Client: My target is the transcription elongation factor GreA: MEKVPMTLRGEQMLRTELERLLKLRPQISEAIAEARELGDLKENAEYHAAREEQGICEAQIRDIEYKLSVAQVIDVTKMENTGKVIFGSTVTLIDVDTDEEKTYQIVGDDEADIKAGRISVSSPIARGLIGKMEGDEVAIQTPGGAKDFEIDRVEYI

My starting minibinder is: GLSEAEMSLIERAEEVMEENPELFPDGYDPAELVAFLKAIGYANDDEEISDDDLDEAARLYKQNQQ

In silico complex, binder last:
Amino acid sequence: MEKVPMTLRGEQMLRTELERLLKLRPQISEAIAEARELGDLKENAEYHAAREEQGICEAQIRDIEYKLSVAQVIDVTKMENTGKVIFGSTVTLIDVDTDEEKTYQIVGDDEADIKAGRISVSSPIARGLIGKMEGDEVAIQTPGGAKDFEIDRVEYI
Amino acid sequence: GLSEAEMSLIERAEEVMEENPELFPDGYDPAELVAFLKAIGYANDDEEISDDDLDEAARLYKQNQQ
């Protein structure tokens, strides 16, 4: 019933993977059929491997279809940027003490990738940023204690 | 069942949609606006949601649909 936020990029990636999996289905079915031609199914390693691959593929398809069915897709590039931090926005922070600059995009839980600068909307950093404005100073709880950041730039990209 | 806070927010969303017929010319579902507002983070944990925030969310909702 409740929708789960997802970026447009996240939706597109899931649909691309779904397309790949749907094209894989007939290939797996053919592999099962070919393995059956080898005879004794109980001792047929190729048959059992193909069946396992089928199960994994079908589970992945169901998972993606579910995620898409509950998704609220948000495309911030269509929105007027007033400087407010919302889901999908890209935020450049300056650590007030060190002047270090960090840039994060706030994304869905399944889209997080810290190396790519994407943080989950449910993360402590994102929860401290949501609703704030460009130019605000915010205090965010980290494992090392509260740290002060300035929101230098909010982009809807 | 909806909580009292959820019922109040849905009622406020209904008022916003009724007050903005240019944004919502056809049938509307206030629950969709509330779901969107929660998805972008305005109503996370049901903190204070100003009438200005709700008006802004309505505009963003229509922009997102285009």

How does it sit?

Consultant: All the structures and effects here are expectations from a prediction model, and real binding may differ. On the binder's second helix, F36, A39 and I40 rest against GreA's strand residues Q72 and I74, and the following loop lays Y42 against GreA's K84 and I86. From the third helix, L60, Q63 and N64 gather around GreA's M79, while D53 and E56 form salt bridges with its K84. This design is our first template.

Client: Real talk, is I40W with G41L bad news for predicted binding?

Consultant: Yes, it suffers badly. I40 lies against GreA's I74 and shares a backbone hydrogen bond with its F87, while loop residue G41 grazes its I130. With both enlarged, the binder cannot be placed reliably, perhaps through crowding.

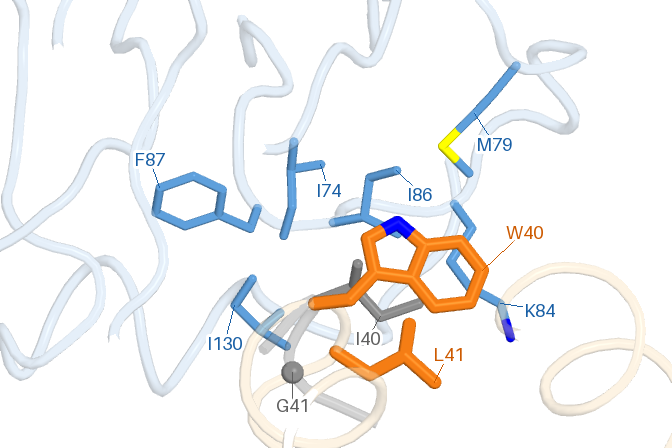
I40W and G41L near GreA's I74, F87 and I130, with old side chains gray, new ones orange and target residues blue. Dashes in these pictures mark polar contacts in a single prediction; the text goes by what most predictions agree on, which may be fewer bonds.

Client: Is I40F with N64S predicted to strengthen or weaken binding?

Consultant: To weaken it greatly, leaving no dependable binding position. N64 hydrogen-bonds to the backbone of GreA's V73 and D75. Serine may be too short for that, or phenylalanine too bulky beside GreA's I74.

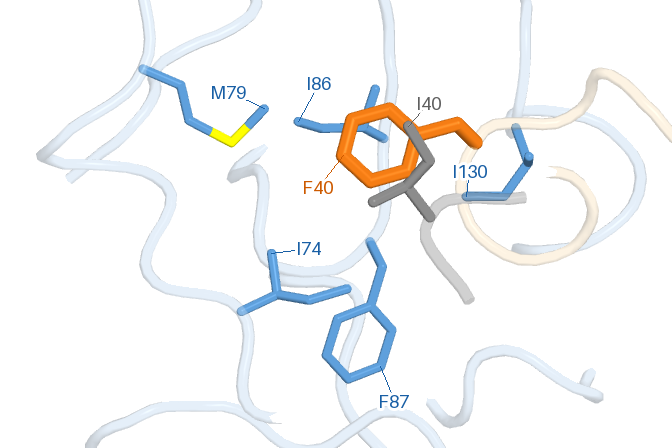
I40F near GreA's I74, I86 and F87.

Client: Is A43V with D46G deleterious in the prediction?

Consultant: No, it is advantageous, and this becomes the template. Neither loop position holds a steady contact before or after, so the effect is probably indirect. I40 gains contact with GreA's I86, and E56 and L60 settle against its T82. The salt bridges to K84 and E56's hydrogen bond to T82 disappear, so they seem dispensable.

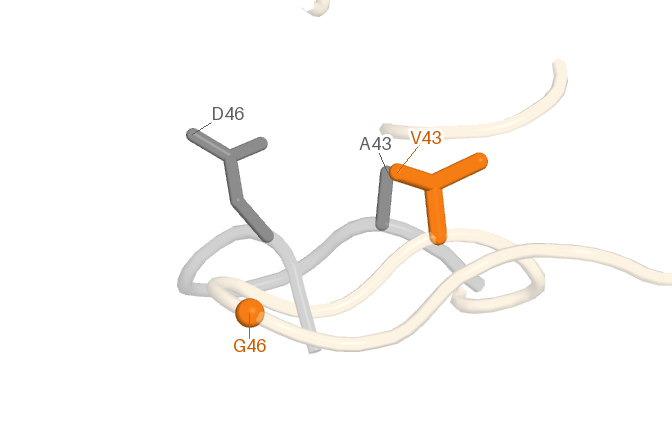
A43V and D46G, with no target residue close enough to draw.

Client: Is A39N bad news?

Consultant: Yes, predicted binding suffers. Alanine just touches GreA's Q72, whereas asparagine hydrogen-bonds to Q72 and the K3 backbone and meets P5. The binder's L60 leaves GreA's T82, but the contacts don't clearly explain the decline.

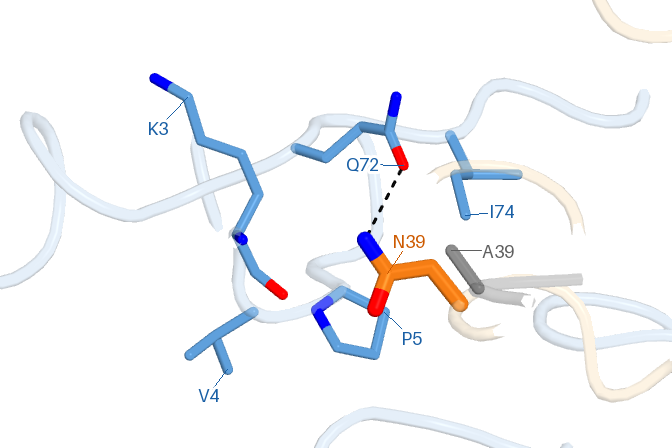
A39N among GreA's K3, P5 and Q72.

Client: Does I40K with E56Q strengthen or weaken predicted binding?

Consultant: It weakens it sharply, and the placement becomes uncertain. Lysine brings a charge where isoleucine meets GreA's greasy I74 and I86, a plausible cost, though glutamine also removes the binder's charge beside GreA's T82.

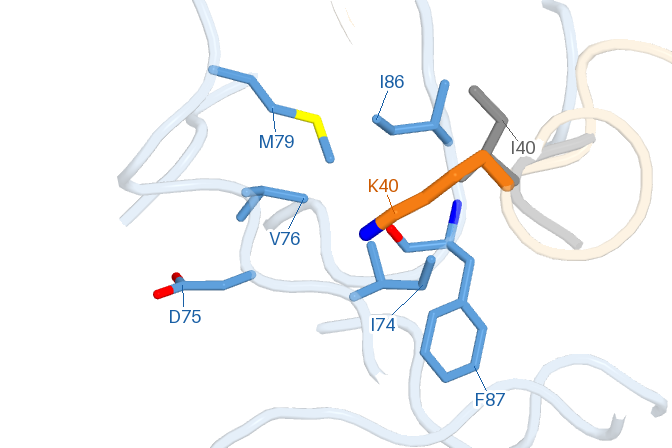
I40K, overlaid on the template's pose, near GreA's I74, I86 and F87.

Client: Is F36W with I40R deleterious?

Consultant: Yes, severely so in the prediction, with no trustworthy arrangement. F36 fits against GreA's I74 and M79, right beside I40. A larger ring and a long, charged arginine could each disrupt that hydrophobic cluster.

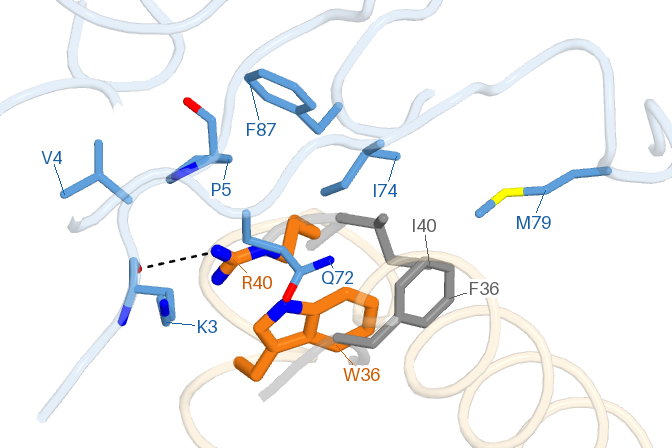
F36W and I40R near GreA's Q72, I74 and M79.

Client: Real talk, is G41K with N64L bad news?

Consultant: Yes, predicted binding suffers heavily, and the binder finds no clear seat. Leucine cannot make N64's side-chain hydrogen bonds to GreA's backbone, and replacing glycine may strain the binder's loop near GreA's I130.

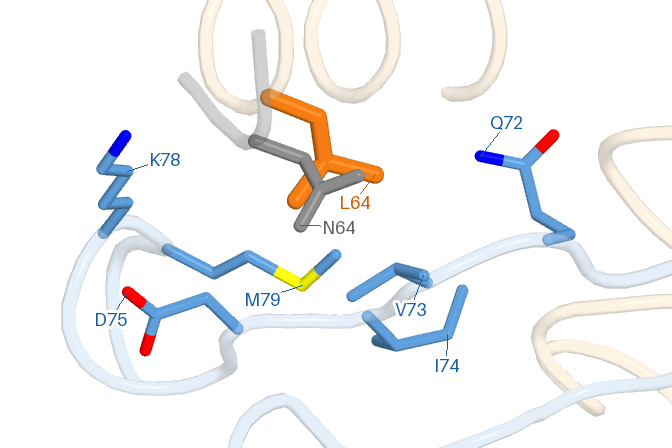
N64L near GreA's V73, D75 and M79.

Client: Which way does I10V with I40L move binding?

Consultant: It is predicted to weaken it. Position 10, on the first helix, has no steady contact either way, and leucine keeps I40's partners. The binder's N44 gains a hydrogen bond to GreA's R127, but F36 leaves GreA's M79, and E56 and L60 leave its T82.

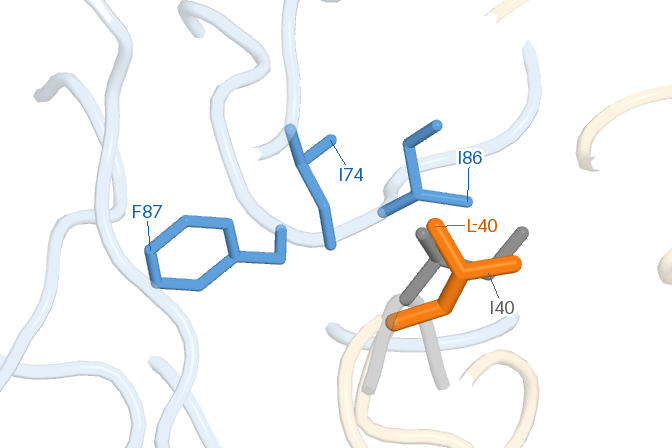
I40L beside GreA's I74, I86 and F87.

Client: Is A35T deleterious?

Consultant: Yes, according to the prediction. Alanine here on the second helix has no lasting contact, and threonine reaches GreA's K3. That extra touch doesn't explain the loss.

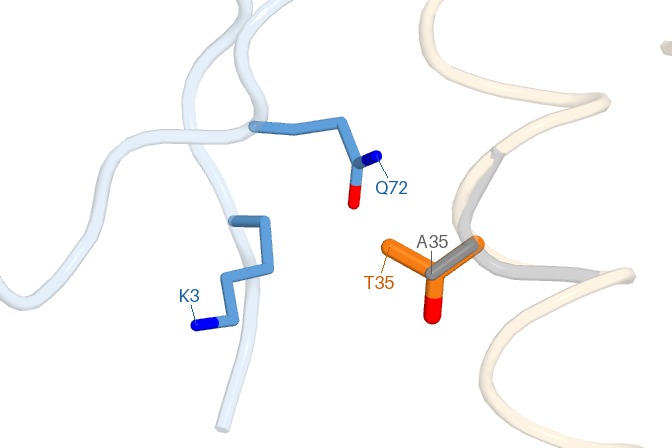
A35T near GreA's K3 and Q72.

Client: Is I40L with Y42F bad news?

Consultant: Yes, modelled binding suffers. Both keep their partners, with phenylalanine lying against GreA's K84 and I86 without tyrosine's hydroxyl. D53's salt bridge returns and E56 hydrogen-bonds to GreA's T82, but F36 again loses GreA's M79, and the packing around T82 loosens.

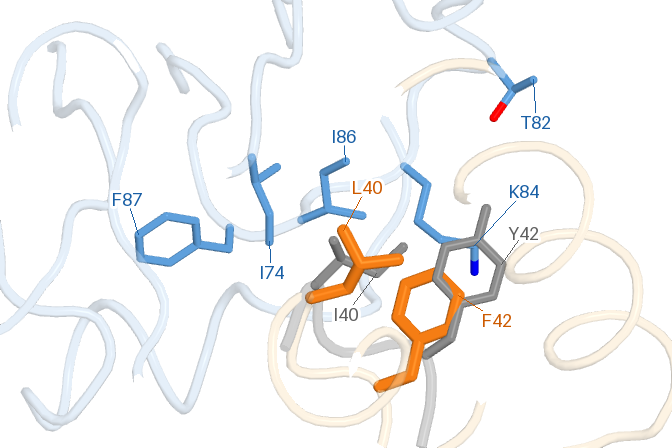
I40L and Y42F near GreA's I74, K84 and I86.

Client: Is L60I predicted to strengthen or weaken binding?

Consultant: To weaken it drastically, with no reliable docking. L60 nestles against GreA's M79 and T82. Isoleucine is equally large but branches nearer the backbone, which suggests that shape matters here, for the contact or the helix itself.

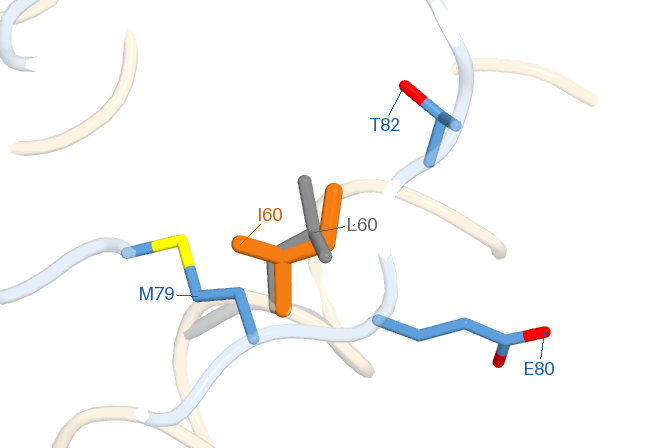
L60I, overlaid on the template's pose, near GreA's M79, E80 and T82.

Client: Is A39L with Q66R deleterious?

Consultant: Yes, strongly, and the predicted placement is doubtful. Leucine adds greasy bulk beside GreA's polar Q72. The terminal Q66 has a backbone hydrogen bond with GreA's K78, whose charge might repel arginine. Either change could be responsible.

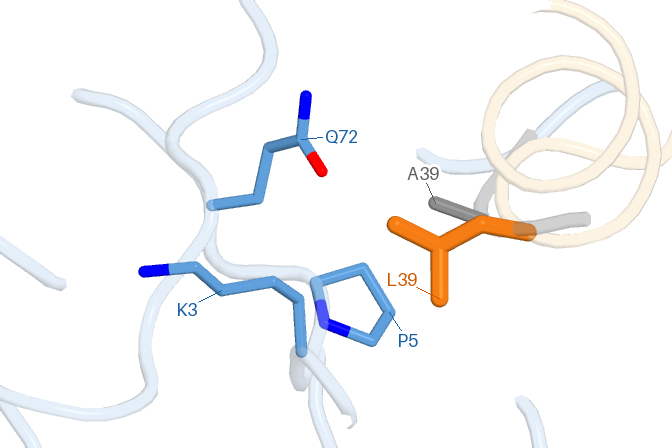
A39L near GreA's K3, P5 and Q72.

Client: Real talk, is Q63Y with N64F bad news?

Consultant: Yes, predicted binding plunges, and no convincing complex forms. Both amides flank GreA's M79 and hydrogen-bond to its backbone, Q63 at E80 and N64 at V73 and D75. Aromatic rings probably cannot reproduce that pairing.

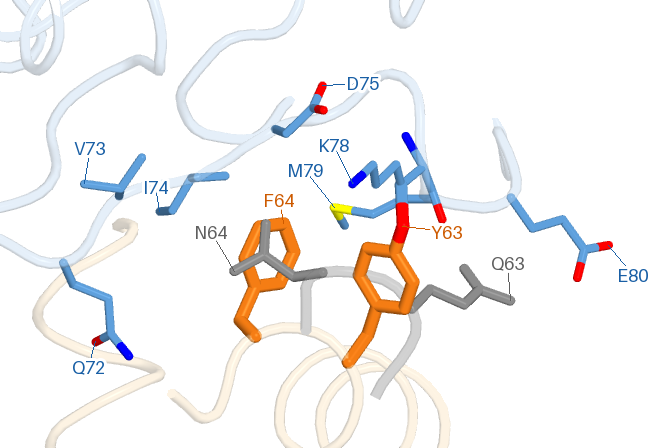
Q63Y and N64F around GreA's V73, D75, M79 and E80.

Client: Does A39F with I40M strengthen or weaken binding?

Consultant: It is predicted to weaken it greatly. Phenylalanine spreads across GreA's K3, V4, P5, Q72 and I74 and takes over the backbone bond to F87, while methionine adds contact with M79. Y42 loses GreA's I86, and E56 and L60 lose its T82, suggesting the binder shifts unfavorably.

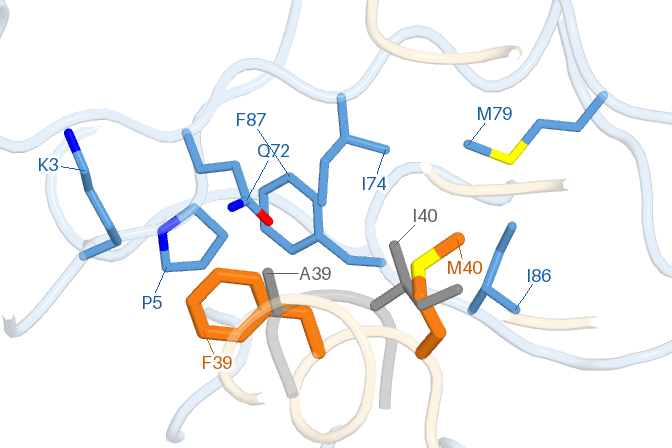
A39F and I40M near GreA's P5, Q72, I74 and F87.

Client: Is I40L alone deleterious?

Consultant: Yes, in the model. Leucine keeps GreA's I74, I86 and F87 as partners, yet F36 slips from GreA's M79 toward Q72, and E56 and L60 leave T82. Altered branching may nudge the helices, which could also explain both earlier I40L designs.

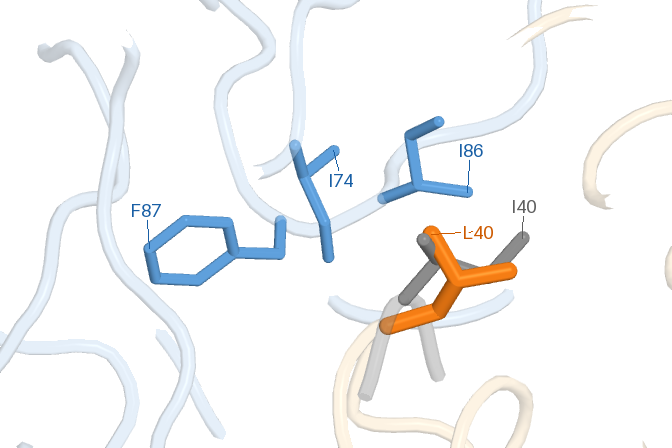
I40L alone, beside GreA's I74, I86 and F87.

Client: Is F36I with N64W bad news?

Consultant: Yes, expected binding falls steeply, with no settled position. Isoleucine removes the ring against GreA's I74 and M79, and tryptophan may be too large for N64's site along GreA's backbone.

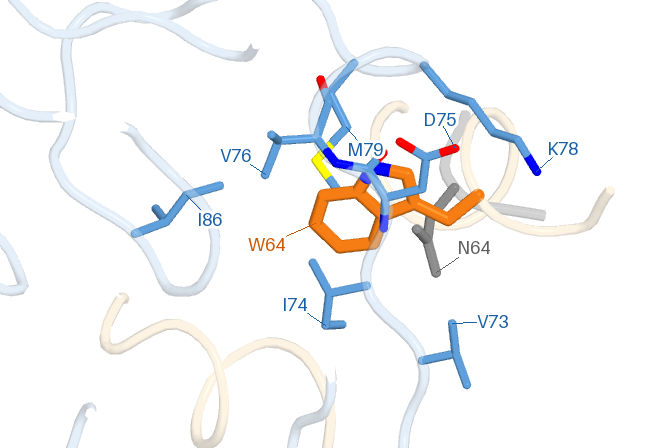
N64W, overlaid on the template's pose, near GreA's V73, D75 and M79.

Client: Does E56D with N64K strengthen or weaken predicted binding?

Consultant: It weakens it severely, leaving the arrangement unresolved. Aspartate shortens the reach toward GreA's T82. Lysine might seem suited to GreA's D75, but N64 binds that residue's backbone, using an amide that both donates and accepts hydrogen bonds.

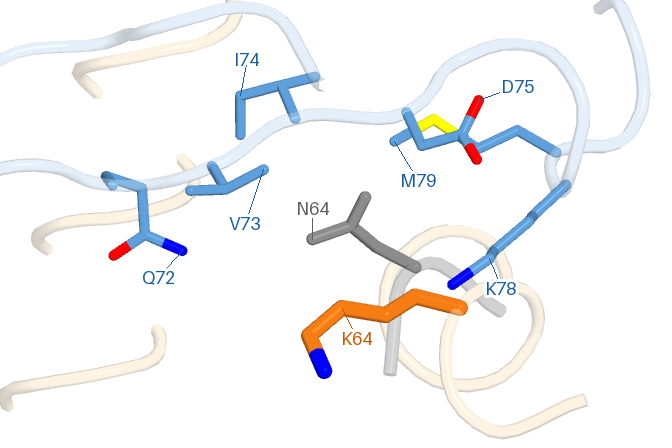
N64K, overlaid on the template's pose, near GreA's V73, D75 and K78.

Client: Is A35T with A39N deleterious?

Consultant: No, it is predicted to be advantageous and becomes the template, although each change alone is worse. T35 brushes GreA's K3 and Q72, while N39 again hydrogen-bonds to Q72 and the K3 backbone. F36 trades GreA's I74 for Q72, I40 loses I86, and Q66 loses K78. Unlike with A39N alone, L60 stays on GreA's T82, though why the pair cooperates is unclear.

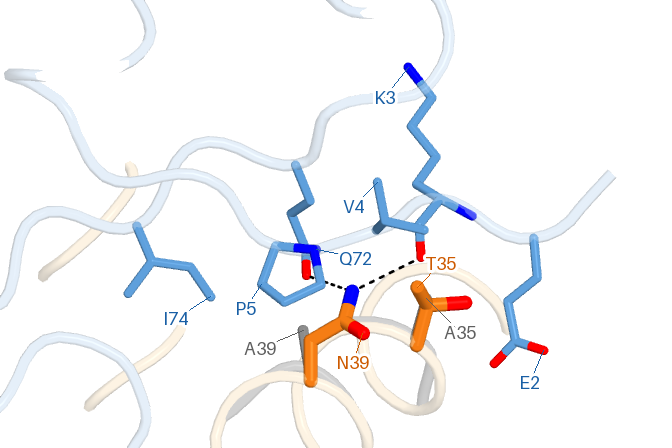
A35T and A39N near GreA's K3, P5 and Q72.

Client: Real talk, is I40T bad news?

Consultant: No, good news: predicted binding rises, and we keep it. Threonine retains the contact with GreA's I74 and the backbone bond to F87, and L60 gains GreA's E80. It branches like isoleucine but is smaller, which may suit a tight site.

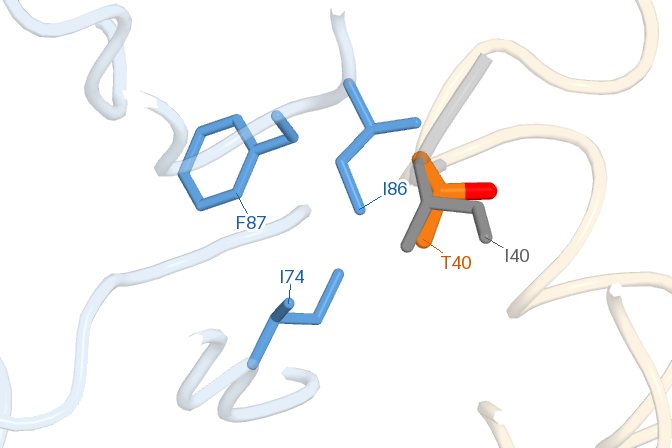
I40T beside GreA's I74, I86 and F87.

Client: Which design is best overall?

Consultant: That last one, carrying A35T, A39N, I40T, A43V and D46G. It is predicted to bind far better than the start, with a confidently modelled interface: GLSEAEMSLIERAEEVMEENPELFPDGYDPAELVTFLKNTGYVNDGEEISDDDLDEAARLYKQNQQ

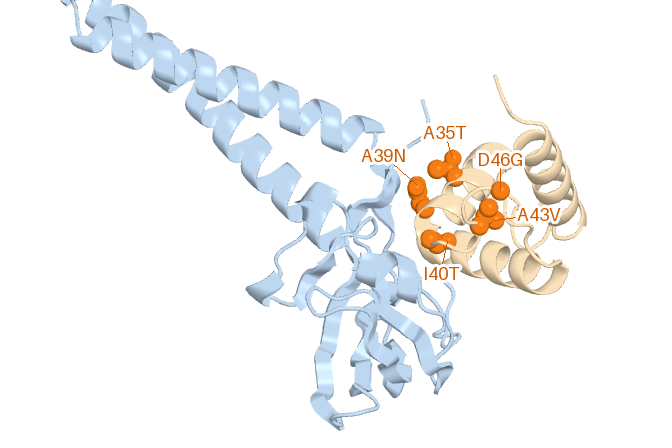
The final complex, with GreA pale blue, the binder pale orange and changed side chains as orange spheres.

Client: So what does GreA want from a binder?

Consultant: The predictions favor a compact residue branched near the backbone at binder position 40, against GreA's I74. They favor N39 for hydrogen bonds to GreA's K3 and Q72, but only alongside T35, and the V43 and G46 pair in the loop.

Around GreA's M79, they favor keeping the F36 ring, leucine at 60, and the Q63 and N64 amides that reach GreA's backbone. Y42 covers GreA's K84 and I86, and E56 meets its T82. Of these, only L60 is changed alone, so the case for the others is less direct.

Avoid leucine at 40 and isoleucine at 60. Be wary of bulk or positive charge at 40, large hydrophobics at 39, and replacing G41 or N64, though that evidence comes from paired changes. Extra contacts or salt bridges alone don't ensure better predicted binding.